Side-chain swaps in a nanobody against a plasmid stabilization protein

The target is a plasmid stabilization system protein from Alteromonadales, or possibly one domain of it.

Target sequence: MAKYKLSPDAADDIERLFLFGIDRFGVNQATKYLSGLEIRLDQIAHTPATYPKVSHIRPGYRRSVYGVHTIYFRTIESCNQIEISRVIGREHLEDL

Starting nanobody, numbered sequentially along the chain: EVQLLESGGGEVQPGGSLRLSCAASGFTFSNYFMSWYRQAPGKQREWVSTITRRGRASYAESVKGRFTISRDNAKNTLYLQMSSLRAEDTAVYYCARGNSKHFTDEPNAGETVWGQGTLVTVKP

Modelled complex:
């Protein structure tokens, strides 16, 4: 069923977006957003080629926009598994 | 079997401090978000604080600056340090294992598990 894995950075990105969501919208809304993100990650794993390439920045990468976040991912060639590499949104920019 | 066992509750004067502990067993503690909730008599259970696997924390507005959540993954223990306690903090405090299915393959990682609670009473 789970046909993707999270990089360590993507796992951290998801933790940050959840806490940011709690701070701004409350725990219930942040939980709903995270559940929708999970659905999108499953969709990416099922049909990765339907999402635009970003090869001009990083070869082998594609992206998907979910809400206010951009999900960057790639196919791991040795096993045809999808790796979620980053989940980038406004909270990431505020850390900079 | 998954178990969460709270301790450290008691009676305290306003302005006082308490430290709550939650001993966890039956799952890989370090893979889960952990939370504290509380329930005052006659009220709905309310969220107090959440700590991520890596120790990042968020707090309800009513407790910010007074409460600190922490965890010790080597001891499988979640903590809540409460200071500047007020009468409105009187409640049964619950340890909760939060939905962590993004971070572990363990069965039932998406289900919330609750402890039995520990009573905190702040005397008027």
């Amino acid at each position: 069923m789970a046909k993707y894995k999270l990089s360590p950075d993507a796992a951290d990105d998801i933790e940050r977006l959840f806490l940011f969501g709690i701070d701004r919208f409350g725990v219930n809304q942040a939980t709903k957003y995270l559940s929708g993100l999970e659905i999108r990650l499953d969709q990416i794993a099922h049909t990765p080629a339907t999402y635009p390439k970003v090869s001009h920045i990083r070869p082998g990468y594609r992206r998907s926009v979910y809400g206010v976040h951009t999900i960057y991912f790639r196919t791991i060639e040795s096993c045809n598994q999808i790796e979620i590499s980053r989940v980038i949104g406004r909270e990431h920019l505020e850390d900079l | 079997e998954v178990q969460l066992l709270e301790s450290g509750g008691g009676e305290v004067q306003p302005g006082g401090s308490l430290r709550l502990s939650c001993a966890a067993s039956g799952f890989t503690f370090s893979n889960y978000f952990m939370s504290w909730y509380r329930q005052a008599p006659g009220k709905q259970r309310e969220w107090v604080s959440t700590i991520t696997r890596r120790g990042r924390a968020s707090y309800a507005e009513s407790v910010k600056g007074r409460f600190t959540i922490s965890r010790d993954n080597a001891k499988n223990t979640l903590y809540l340090q409460m200071s500047s306690l007020r009468a409105e903090d009187t409640a049964v405090y619950y340890c909760a294992r939060g939905n962590s299915k993004h971070f572990t393959d363990e069965p039932n990682a998406g289900e919330t598990v609750w402890g039995q609670g520990t009573l905190v009473t702040v005397k008027p």

All structures and binding effects here are computed predictions, and none has been measured.

Round 1 makes the swap p.His102Tyr in the nanobody's CDR3 loop, where histidine rests against Leu34 and Glu38 on a target helix. The variant scores level with the start. Tyrosine reaches further, adding target Leu6, Ile14 and Leu41 and hydrogen bonding to the backbone of Leu34 and Glu38. The cost of burying its hydroxyl may offset that extra contact. The start remains the working design, which changes only when a variant scores above it.

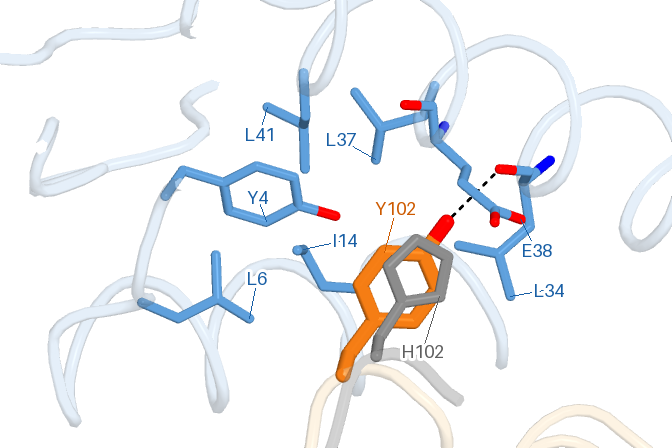
The p.His102Tyr swap, with the old side chain gray, the new one orange, and target residues including Leu6, Ile14, Leu34 and Glu38 blue. These views use one predicted model apiece and draw its polar contacts as dashes; the text counts only contacts that most of the models share.

Round 2 tries p.Ser58Leu in CDR2, replacing a serine that hydrogen bonds to target Asp23. It scores below the working design. No reliable binding arrangement is predicted, so there are no new contacts to explain the drop.

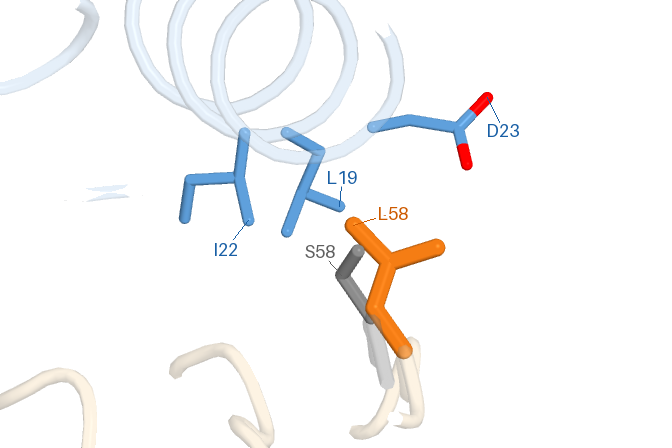
The p.Ser58Leu swap beside target Leu19, Ile22 and Asp23.

In round 3, p.Phe103Trp enlarges a CDR3 ring that lies against target Leu6, Ala11, Ile14 and Glu15. The score hardly moves. Tryptophan loses Leu6, keeps the others and hydrogen bonds to the backbone of Ala11, apparently an even trade.

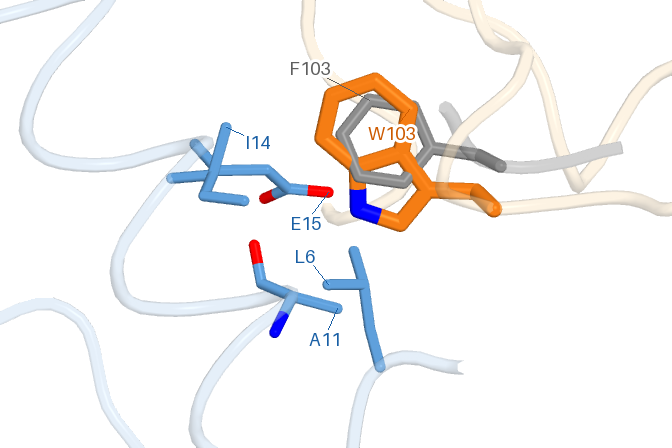
The p.Phe103Trp swap among target Leu6, Ala11, Ile14 and Glu15.

Round 4 brings p.Thr52Lys to CDR2, where threonine hydrogen bonds to target Glu15 and nestles against both it and Leu19. The variant underperforms badly in silico, and its placement on the target is uncertain. Lysine might seem a natural partner for glutamate, but it is probably too long for this spot.

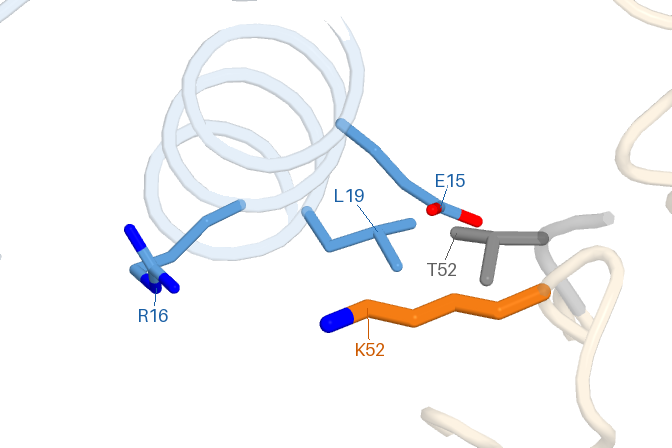
The p.Thr52Lys swap near target Glu15, Arg16 and Leu19.

Round 5 tests p.Arg56Lys. This CDR2 arginine forms salt bridges with target Asp12 and Glu15, touches Leu19 and sits near the like charge of Arg16. The two designs score about the same. Lysine retains only the Leu19 contact, so relief from repulsion may balance the lost salt bridges.

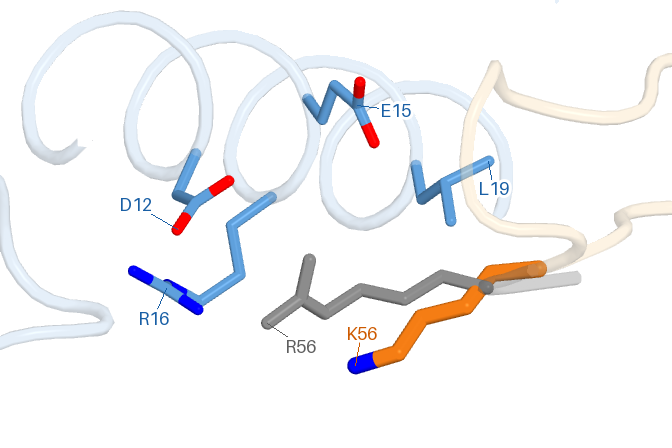
The p.Arg56Lys swap with target Asp12, Glu15, Arg16 and Leu19.

Round 6, p.Ser58Ile, again replaces the serine that bonds to target Asp23. The result is roughly a tie. Isoleucine lies against target Leu19, Ile22 and Asp23, and this packing may repay the missing hydrogen bond. Since leucine fares worse, shape seems to matter here beyond hydrophobicity.

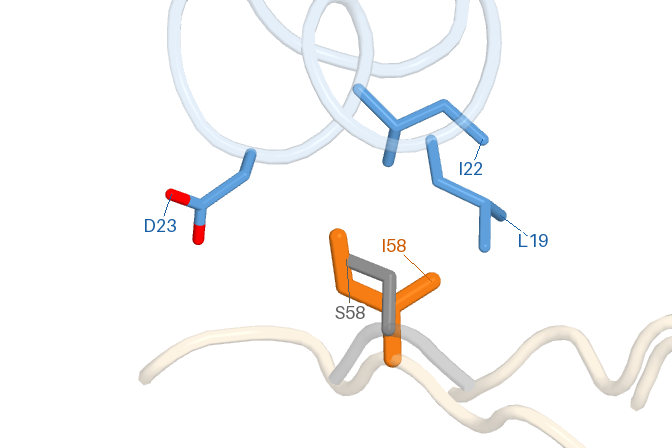
The p.Ser58Ile swap beside target Leu19, Ile22 and Asp23.

In round 7, p.Thr52Glu puts an acid in place of the threonine that meets target Glu15 and Leu19. It is far inferior by the score, and no dependable complex emerges. Repulsion from Glu15 is plausible, but with both charges faring badly, size or the loss of threonine's hydrogen bond is the likelier common cause.

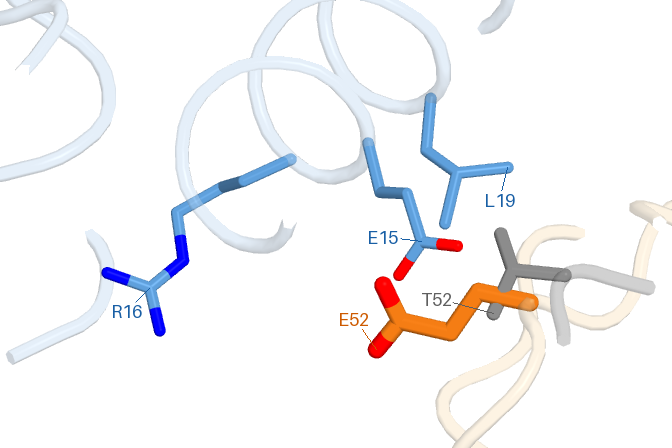
The p.Thr52Glu swap near target Glu15, Arg16 and Leu19.

Round 8 moves to CDR1 with p.Phe33Leu, removing a ring that contacts target Glu15 and Phe18. The score is essentially unchanged. Leucine touches the same residues, which suggests that a smaller hydrophobic group can serve. Nearby, binder Arg53 gains a salt bridge to target Asp12, while binder Thr52 loses its hydrogen bond and Arg56 its salt bridges.

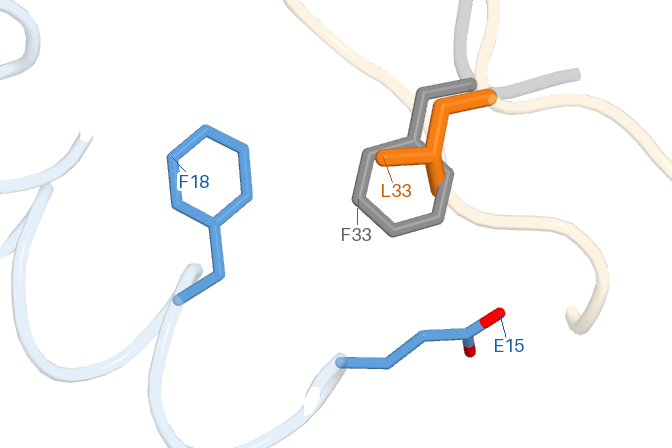
The p.Phe33Leu swap against target Glu15 and Phe18.

Round 9 applies p.His102Phe to the CDR3 histidine resting on target Leu34 and Glu38. This variant scores far above the working design and takes its place. Phenylalanine keeps those contacts and adds target Leu6, Ile14, Leu37 and Leu41, while binder Arg53 settles against target Glu15. The hydrophobic patch appears to suit a purely nonpolar ring. Tyrosine reaches much the same surface without a gain, which points to its hydroxyl as the drawback.

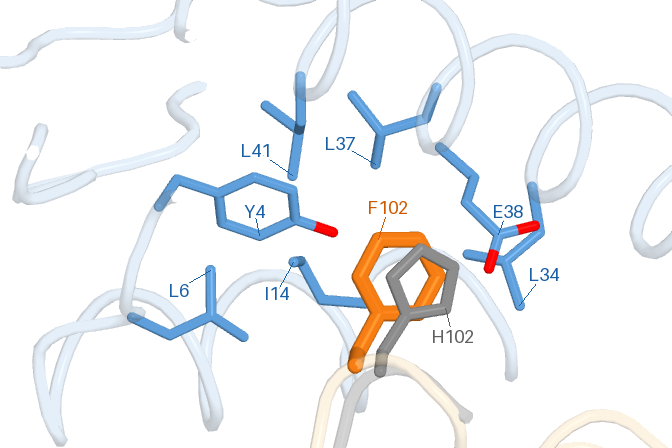
The p.His102Phe swap among target Leu6, Ile14, Leu34, Leu37, Glu38 and Leu41.

Next door, round 10 makes p.Phe103His, changing the ring that covers target Leu6, Ala11, Ile14 and Glu15. It underperforms the new working design in silico. Histidine finds no lasting contact, probably because a smaller, more polar ring is a poor match for this largely nonpolar surface.

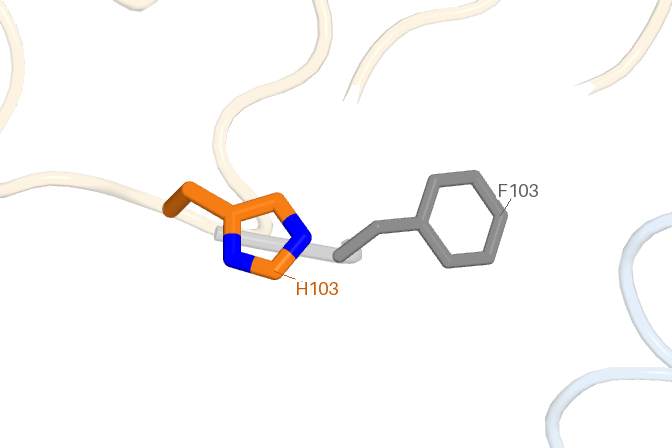
The p.Phe103His swap, with the old binder laid onto the new pose and no target residue near enough to draw.

Round 11 reverses a CDR2 charge with p.Arg53Asp, where arginine leans on target Glu15 and forms a salt bridge with it. The variant scores below the working design. Aspartate makes no consistent contact, and the nanobody shifts. Among other changes, binder Phe33 and Asn99 meet target Leu34, while binder Phe102 loses target Ile14. Replacing a positive partner for Glu15 with another acid likely unsettles the fit.

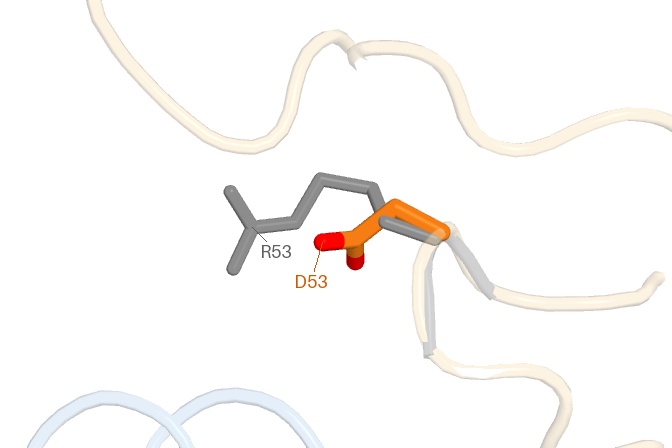
The p.Arg53Asp swap, with the old binder overlaid on the new pose and no target residue within drawing range.

In round 12, p.Arg54Ser shortens a CDR2 arginine that only grazes target Asp12 and Glu15. It is superior by the score and becomes the working design. Serine hydrogen bonds to Glu15, while binder Arg53 stops packing against that residue but keeps its salt bridge. A short, well-placed hydroxyl seems to be worth more than a flexible charge that never quite engages.

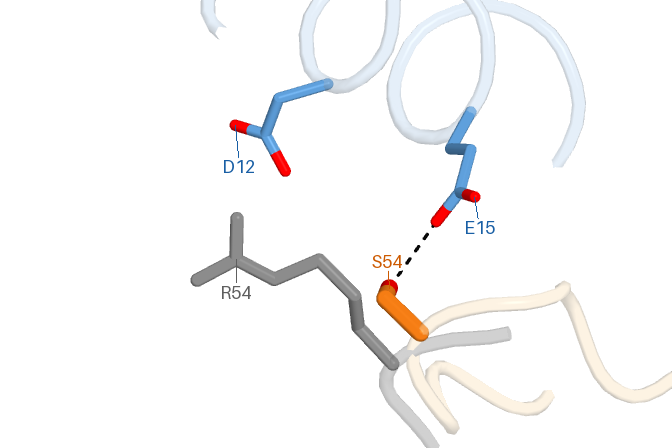
The p.Arg54Ser swap beside target Asp12 and Glu15.

Round 13 tries p.Thr52Phe on the threonine that bonds to target Glu15 and touches Leu19. The score falls far below that of the working design. The ring does contact target Glu15, Phe18 and Leu19, and binder Asn99 and Lys101 gain polar links to target Glu38 and Asp42, respectively. Like lysine and glutamate, though, it adds bulk and removes the hydroxyl, which apparently outweighs the additions.

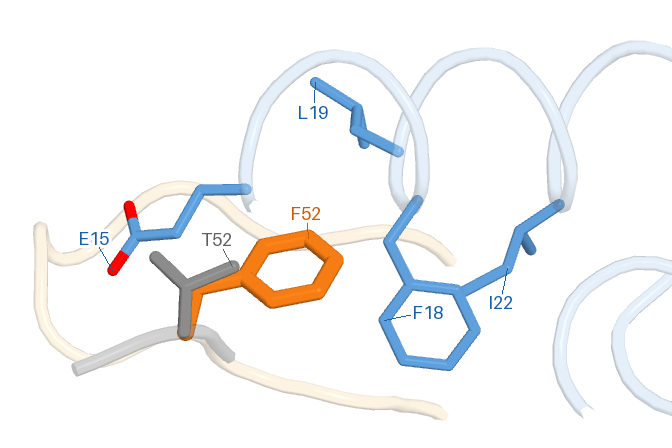
The p.Thr52Phe swap with target Glu15, Phe18, Leu19 and Ile22.

Round 14 makes p.Ser100Gln at a CDR3 serine with no persistent target contact. It outperforms the working design in silico and is carried forward. Glutamine reaches target Leu34, and binder Lys101 exchanges its salt bridge with target Glu38 for a hydrogen bond from its own backbone. The longer side chain may help seat the loop against the helix.

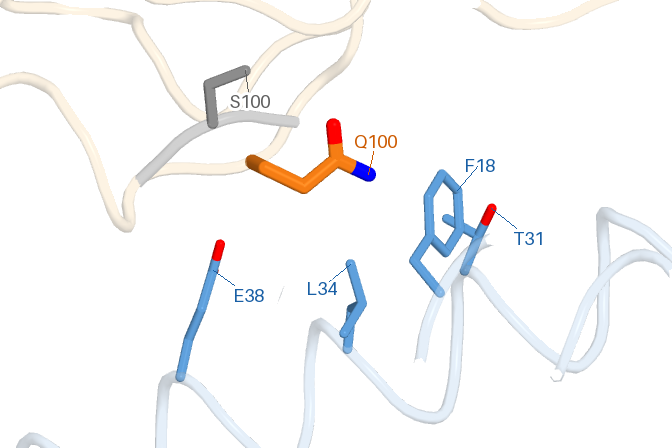
The p.Ser100Gln swap near target Phe18, Thr31, Leu34 and Glu38.

In round 15, p.Thr50Val alters a CDR2 threonine that just brushes target Phe18 and Ile22. The scores are about even, so threonine stays. Valine rests on Phe18, binder Arg56 gains a salt bridge to target Glu15, and binder Ser58 trades its bond to target Asp23 for contact with Ile22. These changes may simply cancel.

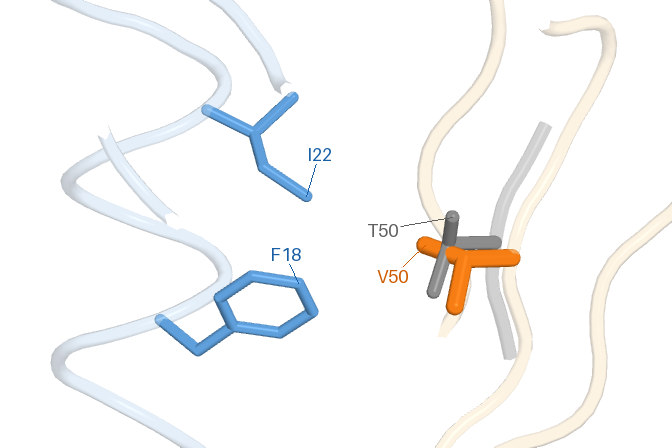
The p.Thr50Val swap beside target Phe18 and Ile22.

Round 16, p.Ser58Phe, sets a ring where serine hydrogen bonds to target Asp23. It underperforms by a wide margin in silico, with no trustworthy pose to inspect. Given the leucine and isoleucine results, the site may have little room for side chains that widen further from the backbone.

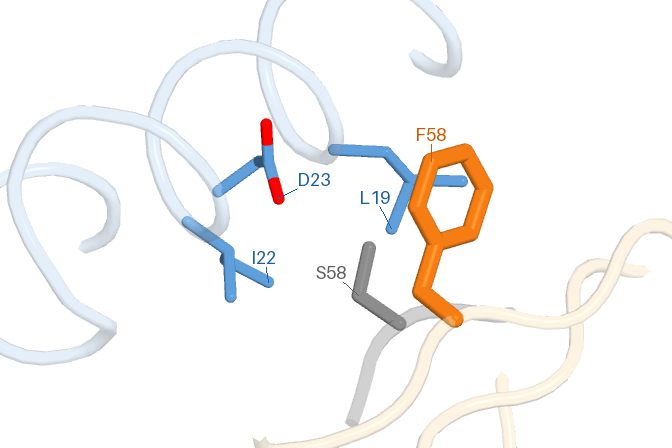
The p.Ser58Phe swap beside target Leu19, Ile22 and Asp23.

Round 17 introduces p.Phe103Glu at the ring now touching target Leu6, Ala11 and Ile14. By the score, it is inferior. Glutamate lies along target Tyr4, Lys5 and Leu6 instead, making backbone-mediated hydrogen bonds with Tyr4 and Leu6. Contacts elsewhere reshuffle, with binder Arg53 losing its salt bridge and Ser58 its hydrogen bond. As with histidine, giving up the nonpolar contact with target Ala11 and Ile14 is the likely cost.

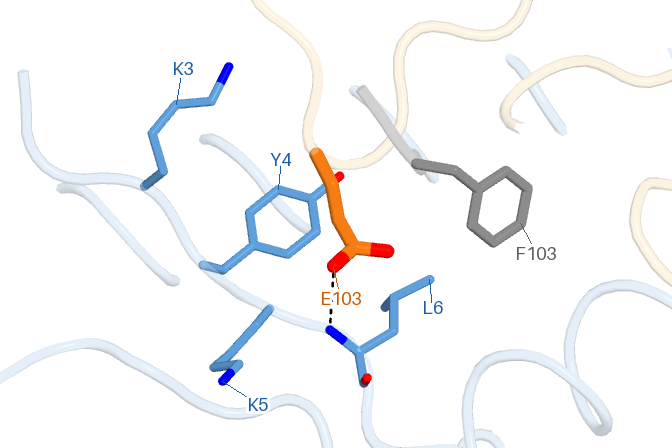
The p.Phe103Glu swap by target Lys3, Tyr4, Lys5 and Leu6, with the old binder laid onto the new pose.

Round 18 tests p.Phe33Arg at the CDR1 ring lying on target Glu15 and Phe18. It scores far below the working design. Arginine keeps only Phe18 and makes no salt bridge to Glu15, although binder Arg56 gains one. Because leucine is tolerated here, the trouble is probably an unpaired charge in a site suited to hydrophobic packing.

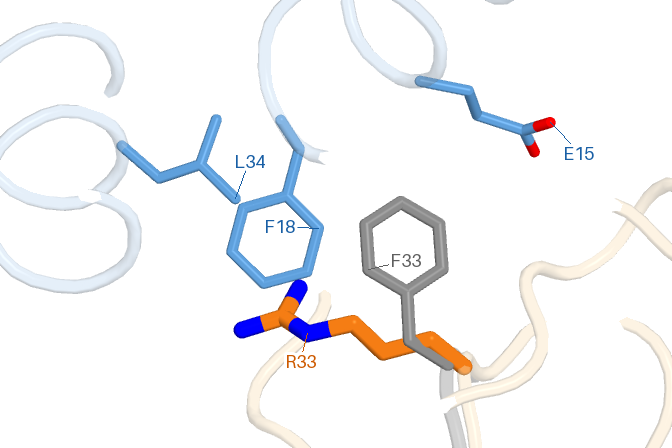
The p.Phe33Arg swap with target Glu15, Phe18 and Leu34.

The best design overall is the working design from round 14, carrying p.Arg54Ser, p.Ser100Gln and p.His102Phe. It scores far above the start, and its interface is predicted with confidence.

Final sequence: EVQLLESGGGEVQPGGSLRLSCAASGFTFSNYFMSWYRQAPGKQREWVSTITRSGRASYAESVKGRFTISRDNAKNTLYLQMSSLRAEDTAVYYCARGNQKFFTDEPNAGETVWGQGTLVTVKP

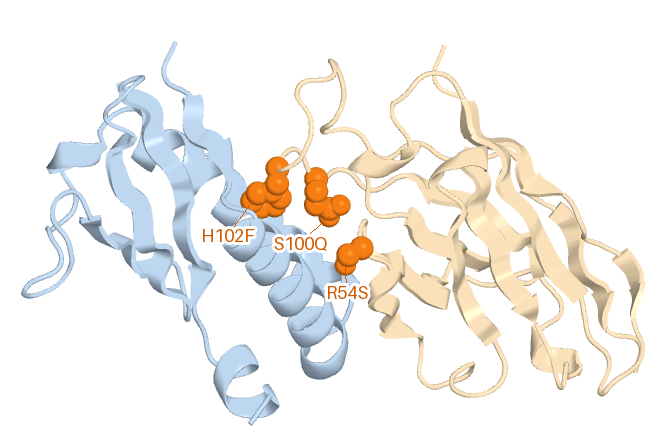
The whole final complex, with the target pale blue, the binder pale orange and the side chains that differ from the start as orange spheres.

Against this target, the predictions favor hydrophobic rings in CDR3. Binder Phe102 covers target Ile14, Leu34, Leu37 and Leu41, and does much better than histidine, whereas tyrosine brings no gain. Binder Phe103 covers target Leu6, Ala11 and Ile14, with tryptophan an acceptable substitute. Glutamine is preferred to serine at binder position 100, where it reaches target Leu34, and position 33 accepts phenylalanine or leucine against target Phe18.

In CDR2, the predictions favor polar partners around target Glu15: small hydroxyl-bearing side chains at binder positions 52 and 54, and arginine at 53. Position 56 takes arginine or lysine, 50 takes threonine or valine, and 58 takes serine or isoleucine. The binder choices to avoid, for predicted binding, are long or bulky residues at 52, an acid at 53, leucine or phenylalanine at 58, arginine at 33, and histidine or glutamate at 103.